Client: The target is dihydroorotase, with this sequence: MVLTFALTICSFTLFATNNPDVKEGDVLKIGKPIVKEYKHIKFPKSNFIIKRGGIVSYQNIVGSLVLVTGVKEKKDGTKIVKISRNDGGRFFGSHTVVKVDIDNALKSGELIVH

The starting minibinder is: GYLYLDLRYNGRIYSYRIGYTEQLEDELERYFRRVLGRDNVNVDVQFEDDGDIDIVIVVEASNGRPYQIDLEAEEDENYSYRIDFDELFQ

The two are predicted to dock like this:
Amino acid sequence: MVLTFALTICSFTLFATNNPDVKEGDVLKIGKPIVKEYKHIKFPKSNFIIKRGGIVSYQNIVGSLVLVTGVKEKKDGTKIVKISRNDGGRFFGSHTVVKVDIDNALKSGELIVH
Amino acid sequence: GYLYLDLRYNGRIYSYRIGYTEQLEDELERYFRRVLGRDNVNVDVQFEDDGDIDIVIVVEASNGRPYQIDLEAEEDENYSYRIDFDELFQ
Repeated sequence: MVLTFALTICSFTLFATNNPDVKEGDVLKIGKPIVKEYKHIKFPKSNFIIKRGGIVSYQNIVGSLVLVTGVKEKKDGTKIVKISRNDGGRFFGSHTVVKVDIDNALKSGELIVH
Repeated sequence: GYLYLDLRYNGRIYSYRIGYTEQLEDELERYFRRVLGRDNVNVDVQFEDDGDIDIVIVVEASNGRPYQIDLEAEEDENYSYRIDFDELFQ
């Protein structure tokens, strides 16, 4: 029983290695926001962008590649990842890194496995 | 009632009403501008989906390259949020 169960888990795990189990070093793509703004990617707030002289627009960020630079699991089981732009740039001219609720971002299509 | 964020820095406790994140941003900007001796400091305060508070401090270095300091305040059980800058910030 235990050997059969372990073999089945190993076989299923091997086929499941293509599942989006996000880890540091992975590259993802920014998808469309759920509504007019992202809910699970913590981009700078509109007031912050404006006070730094920026323009609040998400049209130019859709499809951008991002690099996962850190992964953390909170006490409640929520997985938080840190992402940076894959080109080394900044989000909206300020933030080099933003946090993401990765499971909900993937479910909603705000982030896409690349 | 309101929820409050208590910050300890320079040996003092400051309480901010959480529903006014822009006020907290302004206060932190003033504090860090004074401490760092720089005018180009901007603070972004946001809630995470679980209700924790993220504080991101963006500082423009003298060479024009910004750098970012990330702080996180977790909700403490049934209580207000608490950040100890005297222990977190070097």

Consultant: All the structures and outcomes here are computed predictions, and none has been measured in an experiment.

Client: The first step is P66D in the binder. How does it do?

Consultant: It is about level with the start by the score. P66, on the binder's fifth strand, rests against target R90. Aspartate keeps that contact and adds salt bridges to R52 and R90, but other contacts shift, and those with target N47 are lost. The gains and losses may cancel. The start remains the parent, the design on which the next substitution is made.

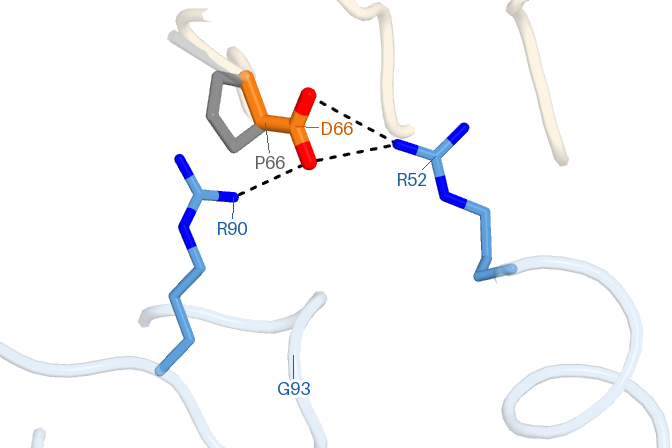
Binder P66D beside target R52, R90 and G93, with the old side chain gray, the new one orange and target residues blue. These views use one predicted model apiece and draw its polar contacts as dashes; the text follows the consensus of the predictions, so the two can differ.

Client: What about T21S?

Consultant: The score hardly moves, so the parent stays. T21, in a binder loop, hydrogen-bonds to target K45, whereas serine only grazes it. Binder V58 also picks up a contact with target S94. The loop's hydrogen bond appears dispensable.

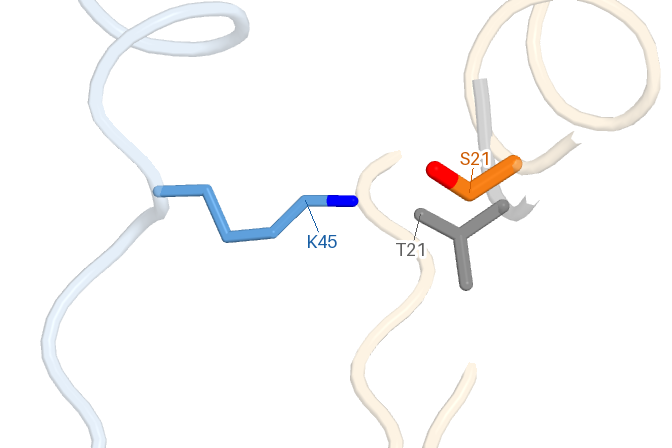
Binder T21S next to target K45.

Client: And V43D?

Consultant: That variant is inferior by the score and is dropped. V43, on the binder's third strand, hydrogen-bonds through its backbone to target K51. With aspartate, the complex cannot be modelled reliably. Valine favors strands far more than aspartate does, so the substitution may unsettle the backbone that makes this bond.

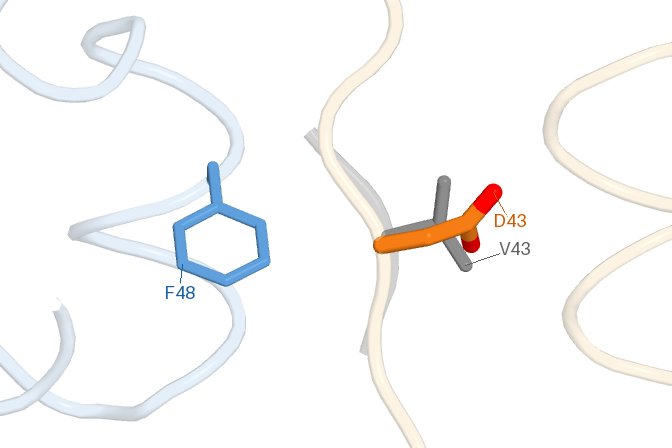
Binder V43D shown with target F48.

Client: What happens with N42W?

Consultant: By the score it is far superior, and it becomes the parent. N42, also on the third strand, lies against target F48 and R52 and hydrogen-bonds to R52. Tryptophan gives up that bond but spreads across F48, K51 and R52, all in a helical part of the target. Its broad ring probably suits the phenylalanine and the long carbon stems of lysine and arginine.

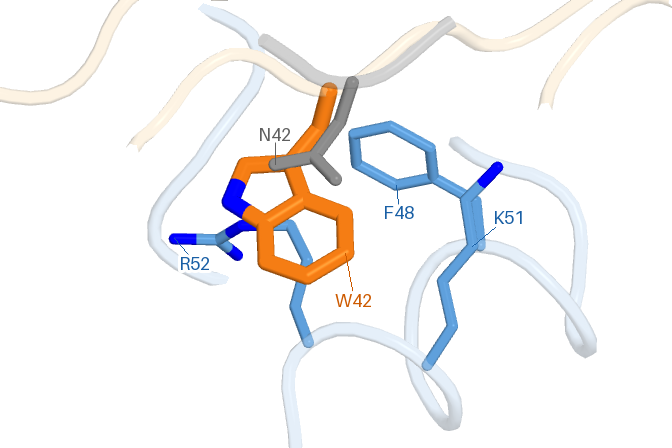
Binder N42W with target F48, K51 and R52.

Client: With W42 in place, how does D44N compare?

Consultant: It is far inferior by the score. Both side chains, at this third-strand position, touch target F48 and H95 and hydrogen-bond to H95. Elsewhere, binder T21 and E25 lose their links to target K45, and E22 leaves target N47. Since the shape barely changes, the lost negative charge may matter on this lysine-rich surface.

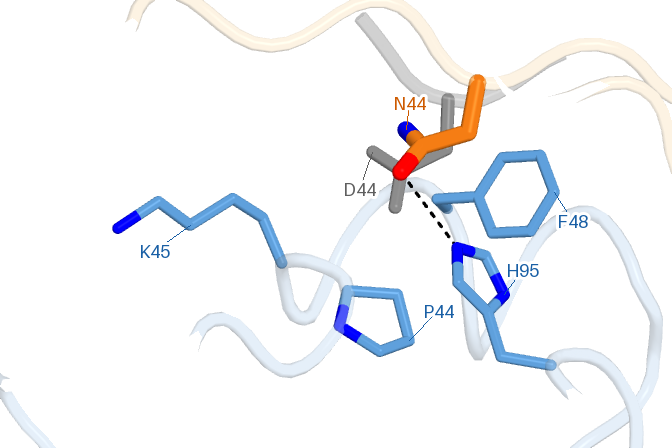
Binder D44N among target P44, K45, F48 and H95.

Client: And D44M at the same position?

Consultant: This one is inferior to the parent by the score. Methionine touches target P44 and K45 as well as F48 and H95, but the hydrogen bond to H95 goes. So do the contacts of binder E22 and E25 with target N47, and the bond from binder Q46 to target F43. Extra nonpolar contact apparently does not repay those losses, and D44 stays.

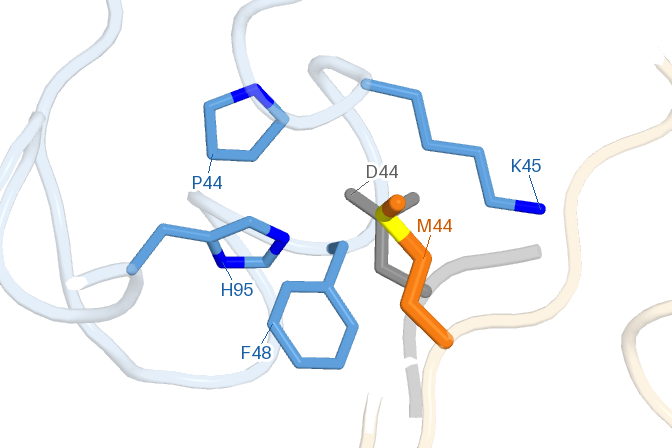
Binder D44M among target P44, K45, F48 and H95.

Client: What does E48D do?

Consultant: The score rates it inferior, so E48 is retained. In the parent, this third-strand glutamate forms salt bridges with target K74 and K99. Aspartate holds only K74. The charge is the same, so the shorter reach is a plausible cause.

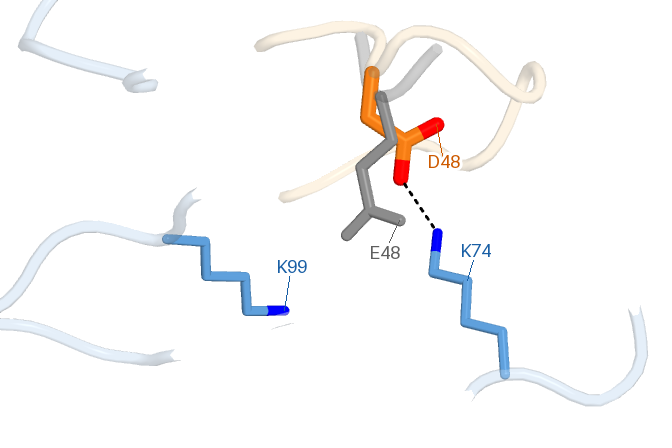
Binder E48D with target K74 and K99.

Client: How does P66L fare?

Consultant: It is superior by the score and joins W42 in the parent. Leucine still lies against target R90 and adds a backbone hydrogen bond to it. Unlike proline, it has a backbone NH and more freedom to adjust, which may permit that bond. The gain comes despite lost contacts between binder E22 and target N47, binder D44 and target H95, and binder E60 and target R52.

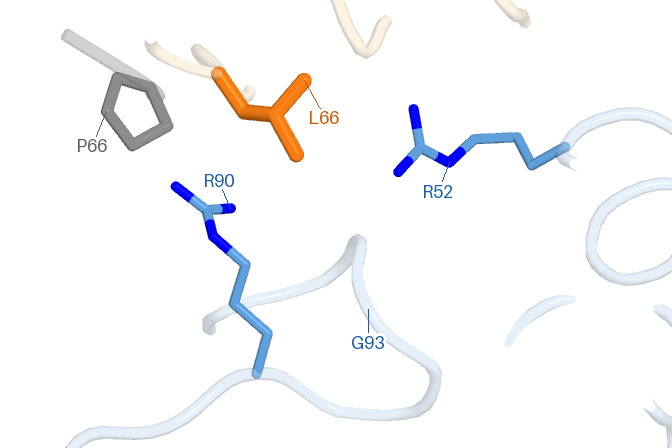
Binder P66L beside target R52, R90 and G93.

Client: The next step is D44S. What is the result?

Consultant: It comes out far inferior by the score and is discarded. Serine touches target F48 as aspartate does, but binder Q46 loses its hydrogen bond to the backbone of target F43. Aspartate's charge may help seat this stretch of strand against the target loop.

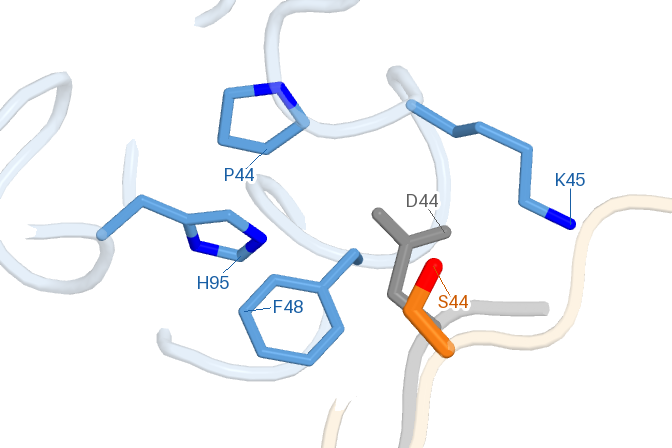
Binder D44S among target P44, K45, F48 and H95.

Client: What about V56L?

Consultant: Leucine is inferior by the score, so valine stays. Either residue, on the binder's fourth strand, sits against target H95, and the contacts do not explain the difference. Leucine's greater bulk or weaker preference for strands could be responsible.

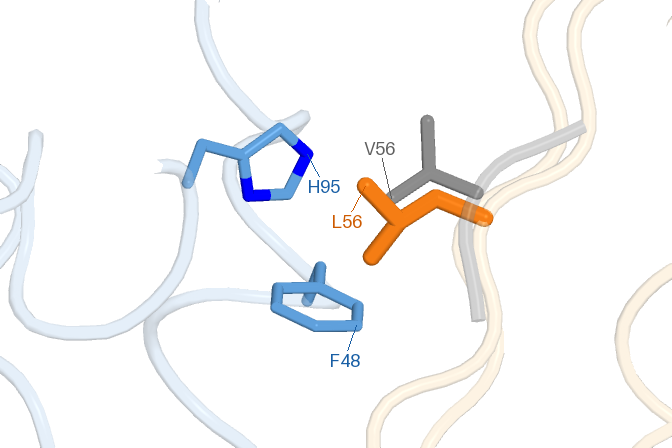
Binder V56L near target F48 and H95.

Client: How does the pair V45D+Q46T do?

Consultant: The pair is far inferior by the score, and neither is kept. On the parent's third strand, V45 makes a backbone hydrogen bond to target K45, while Q46 leans on K45 and bonds to the backbone of target F43. The variant has no dependable predicted placement, so its contacts are unknown, and this step cannot divide the blame.

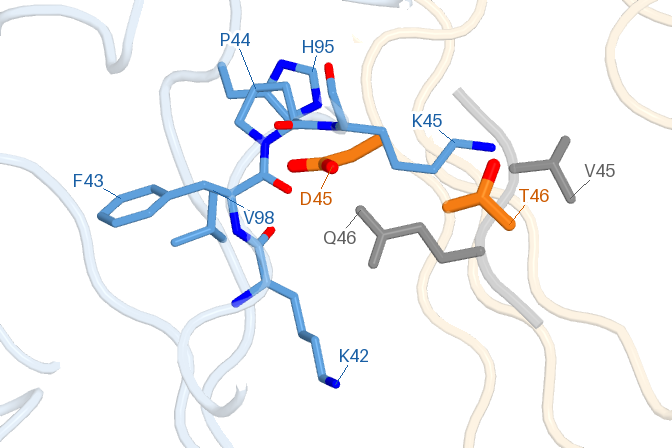
Binder V45D+Q46T laid onto the parent's pose, with target K42, F43, P44, K45, H95 and V98.

Client: And W42M+V45E?

Consultant: By the score, that is far inferior to the parent. Methionine meets target F48, K51 and R52 as tryptophan does, and E45 keeps the backbone bond to target K45. However, binder E25 loses target N47 and K51, and binder V43 loses its backbone bond to K51. The fit along the target helix seems to suffer, through either substitution or both.

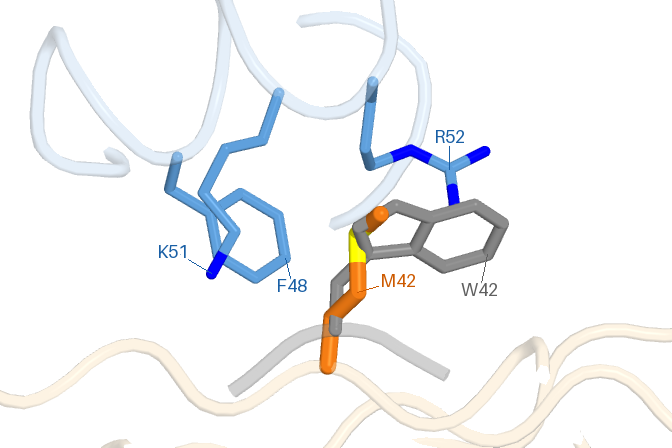
Binder W42M with target F48, K51 and R52.

Client: What comes of D44E+Q68W?

Consultant: It is far inferior by the score and is set aside. E44 gains contacts, including hydrogen bonds to target H95 and the backbone of K45. On the fifth strand, though, binder Q68 hydrogen-bonds to target T96 and to the backbone of T96 and V97, and tryptophan trades all that for contact with H95. That trade may be costly, but the longer acid could also contribute.

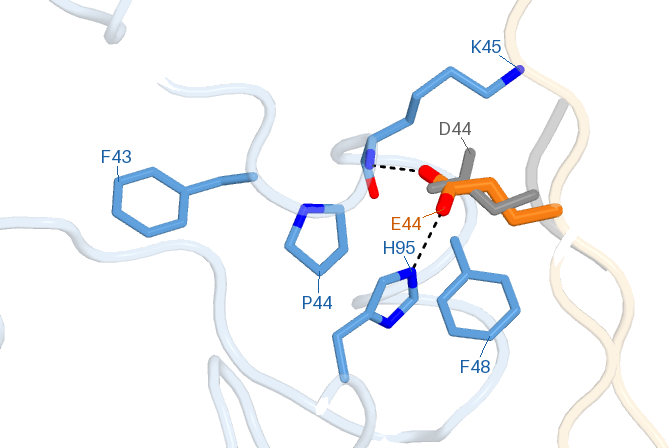
Binder D44E among target F43, P44, K45, F48 and H95.

Client: What does V45D do alone?

Consultant: Alone it is far inferior by the score, and no trustworthy arrangement of the complex emerges. It therefore needs no help from Q46T to do harm. Binder V45 bonds to target K45 through its backbone, so valine probably serves to hold the strand in shape. It stays in the parent.

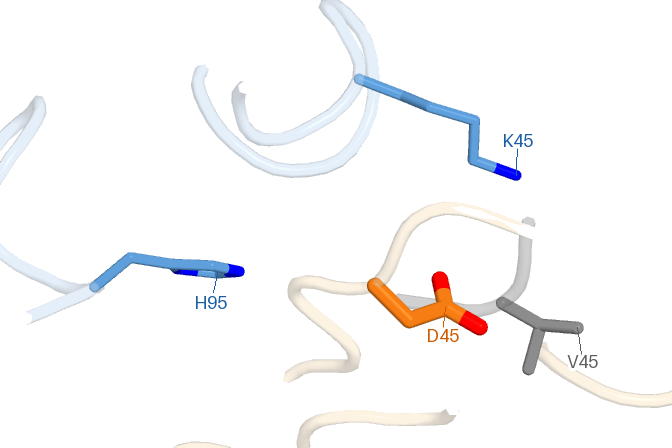
Binder V45D laid onto the parent's pose, with target K45 and H95.

Client: How about D44K+Q46L?

Consultant: The score marks it far inferior, leaving the parent unchanged. Binder D44 ordinarily touches target F48, and Q46 bonds to target F43, but this variant's position is too uncertain to read. Lysine would bring positive charge near target K45, and leucine's side chain cannot hydrogen-bond. Either could hurt.

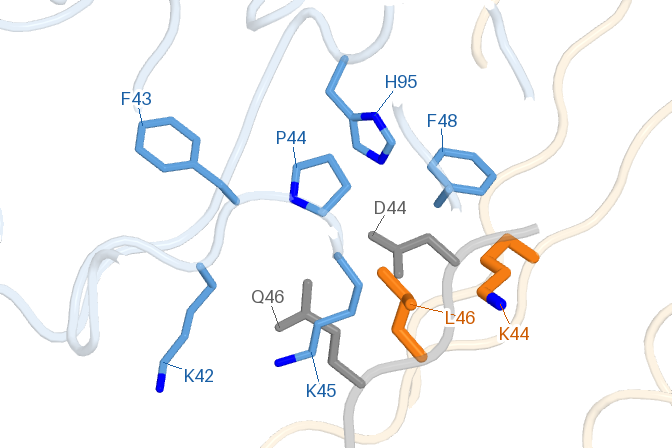
Binder D44K+Q46L with target K42, F43, P44, K45, F48 and H95.

Client: And F32L+E72D?

Consultant: This pair is superior by the score, and both substitutions enter the parent. Binder position 32, in the first helix, makes no lasting target contact with either side chain. On the fifth strand, E72 forms salt bridges with target K72 and K99, while D72 keeps only K99. The contacts do not account for the gain, and neither substitution can be credited separately.

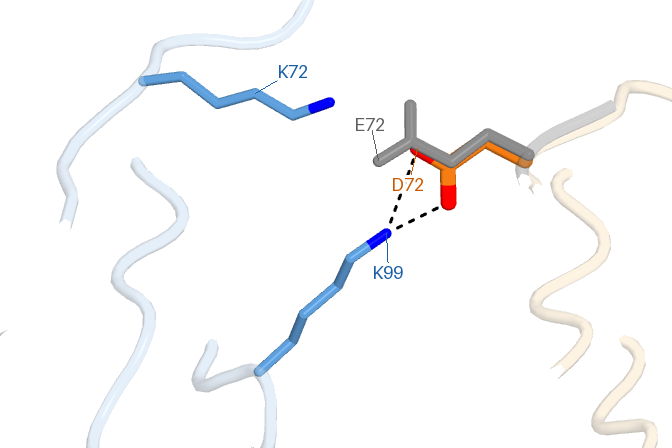
Binder E72D with target K72 and K99.

Client: Where does Q46K+V56T land?

Consultant: It roughly ties with the parent by the score and is not adopted. Binder K46 preserves the hydrogen bond to the backbone of target F43 and the contact with K45, and also touches target K42. T56 meets target H95 as valine does. Each may preserve what matters: a long hydrogen-bond donor at 46 and a small branched side chain at 56.

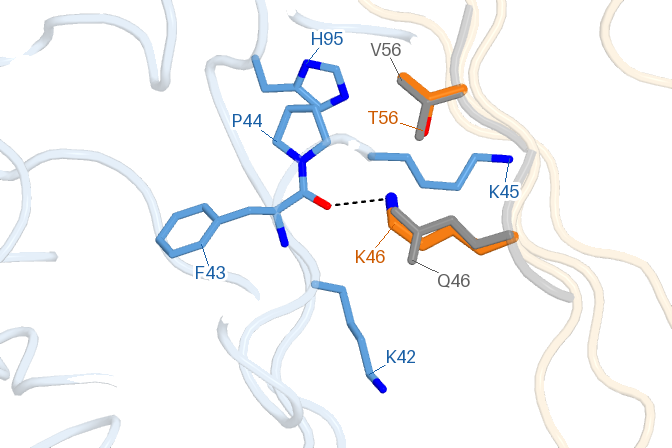
Binder Q46K+V56T with target K42, F43, P44, K45 and H95.

Client: What is the effect of L66D?

Consultant: The variant is far inferior by the score, so L66 stays. Aspartate forms salt bridges with target R52 and R90, but loses leucine's packing and backbone bond with R90. Aspartate also brings no gain over proline in the first step, which suggests that close fit counts for more here than charge pairing.

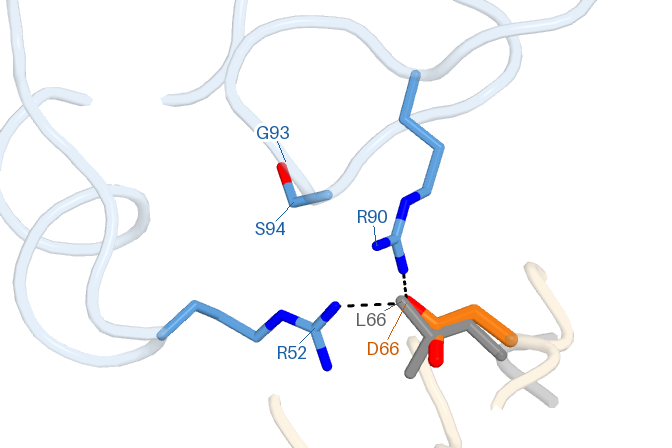
Binder L66D beside target R52, R90, G93 and S94.

Client: And E48W?

Consultant: The score is essentially unchanged, and the parent keeps E48. In this parent the glutamate pairs with target K42. Tryptophan instead lies against target K42, K74 and I80, while binder D44 and D54 gain contacts with target H95 and K99, respectively. These may make up for the lost salt bridge.

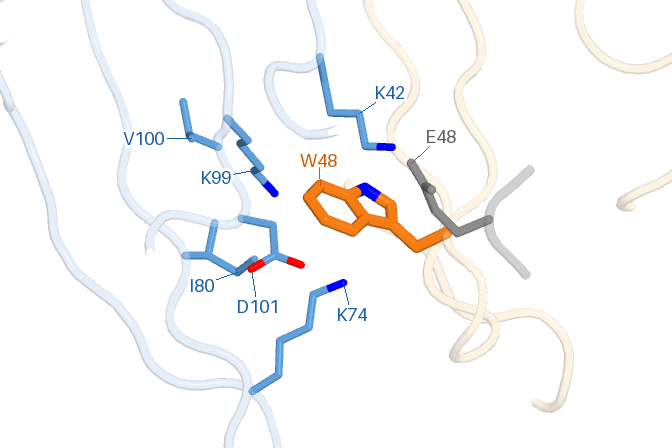
Binder E48W with target K42, K74, I80, K99, V100 and D101.

Client: Which design is best overall?

Consultant: The one carrying F32L+N42W+P66L+E72D. It is far superior to the start by the score, and its interface is predicted with confidence. Its sequence is: GYLYLDLRYNGRIYSYRIGYTEQLEDELERYLRRVLGRDNVWVDVQFEDDGDIDIVIVVEASNGRLYQIDLDAEEDENYSYRIDFDELFQ

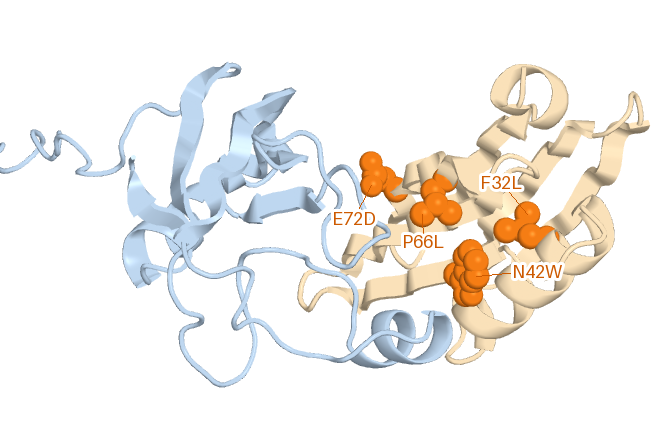
The whole final complex, with the target pale blue, the binder pale orange and the side chains of F32L+N42W+P66L+E72D as orange spheres.

Client: So what does this target want from a binder?

Consultant: The predictions favor a binder whose third strand lies along target F43 to R52. That means tryptophan at binder position 42 to cover target F48, K51 and R52, valines at 43 and 45 where the backbone makes the bonds, aspartate at 44, and a long hydrogen-bond donor at 46. On the other strands, they favor a small branched residue at 56 against target H95 and leucine at 66 against target R90. Binder Q68 looks worth keeping for its bonds to target T96 and V97, though it is never changed alone.

Around this center, acidic binder residues meet target lysines in the model: E25 and E29 at K51, D50 and D52 at K74, and D54 and D72 at K99. Binder position 48 accepts glutamate or tryptophan, and L32 and D72 are supported only as a pair.

Although the surface is positively charged, the predictions do not favor adding acid everywhere. They argue against aspartate at binder positions 43, 45, 48 and 66, against leucine at 56, and against replacing D44, even with the similarly shaped asparagine.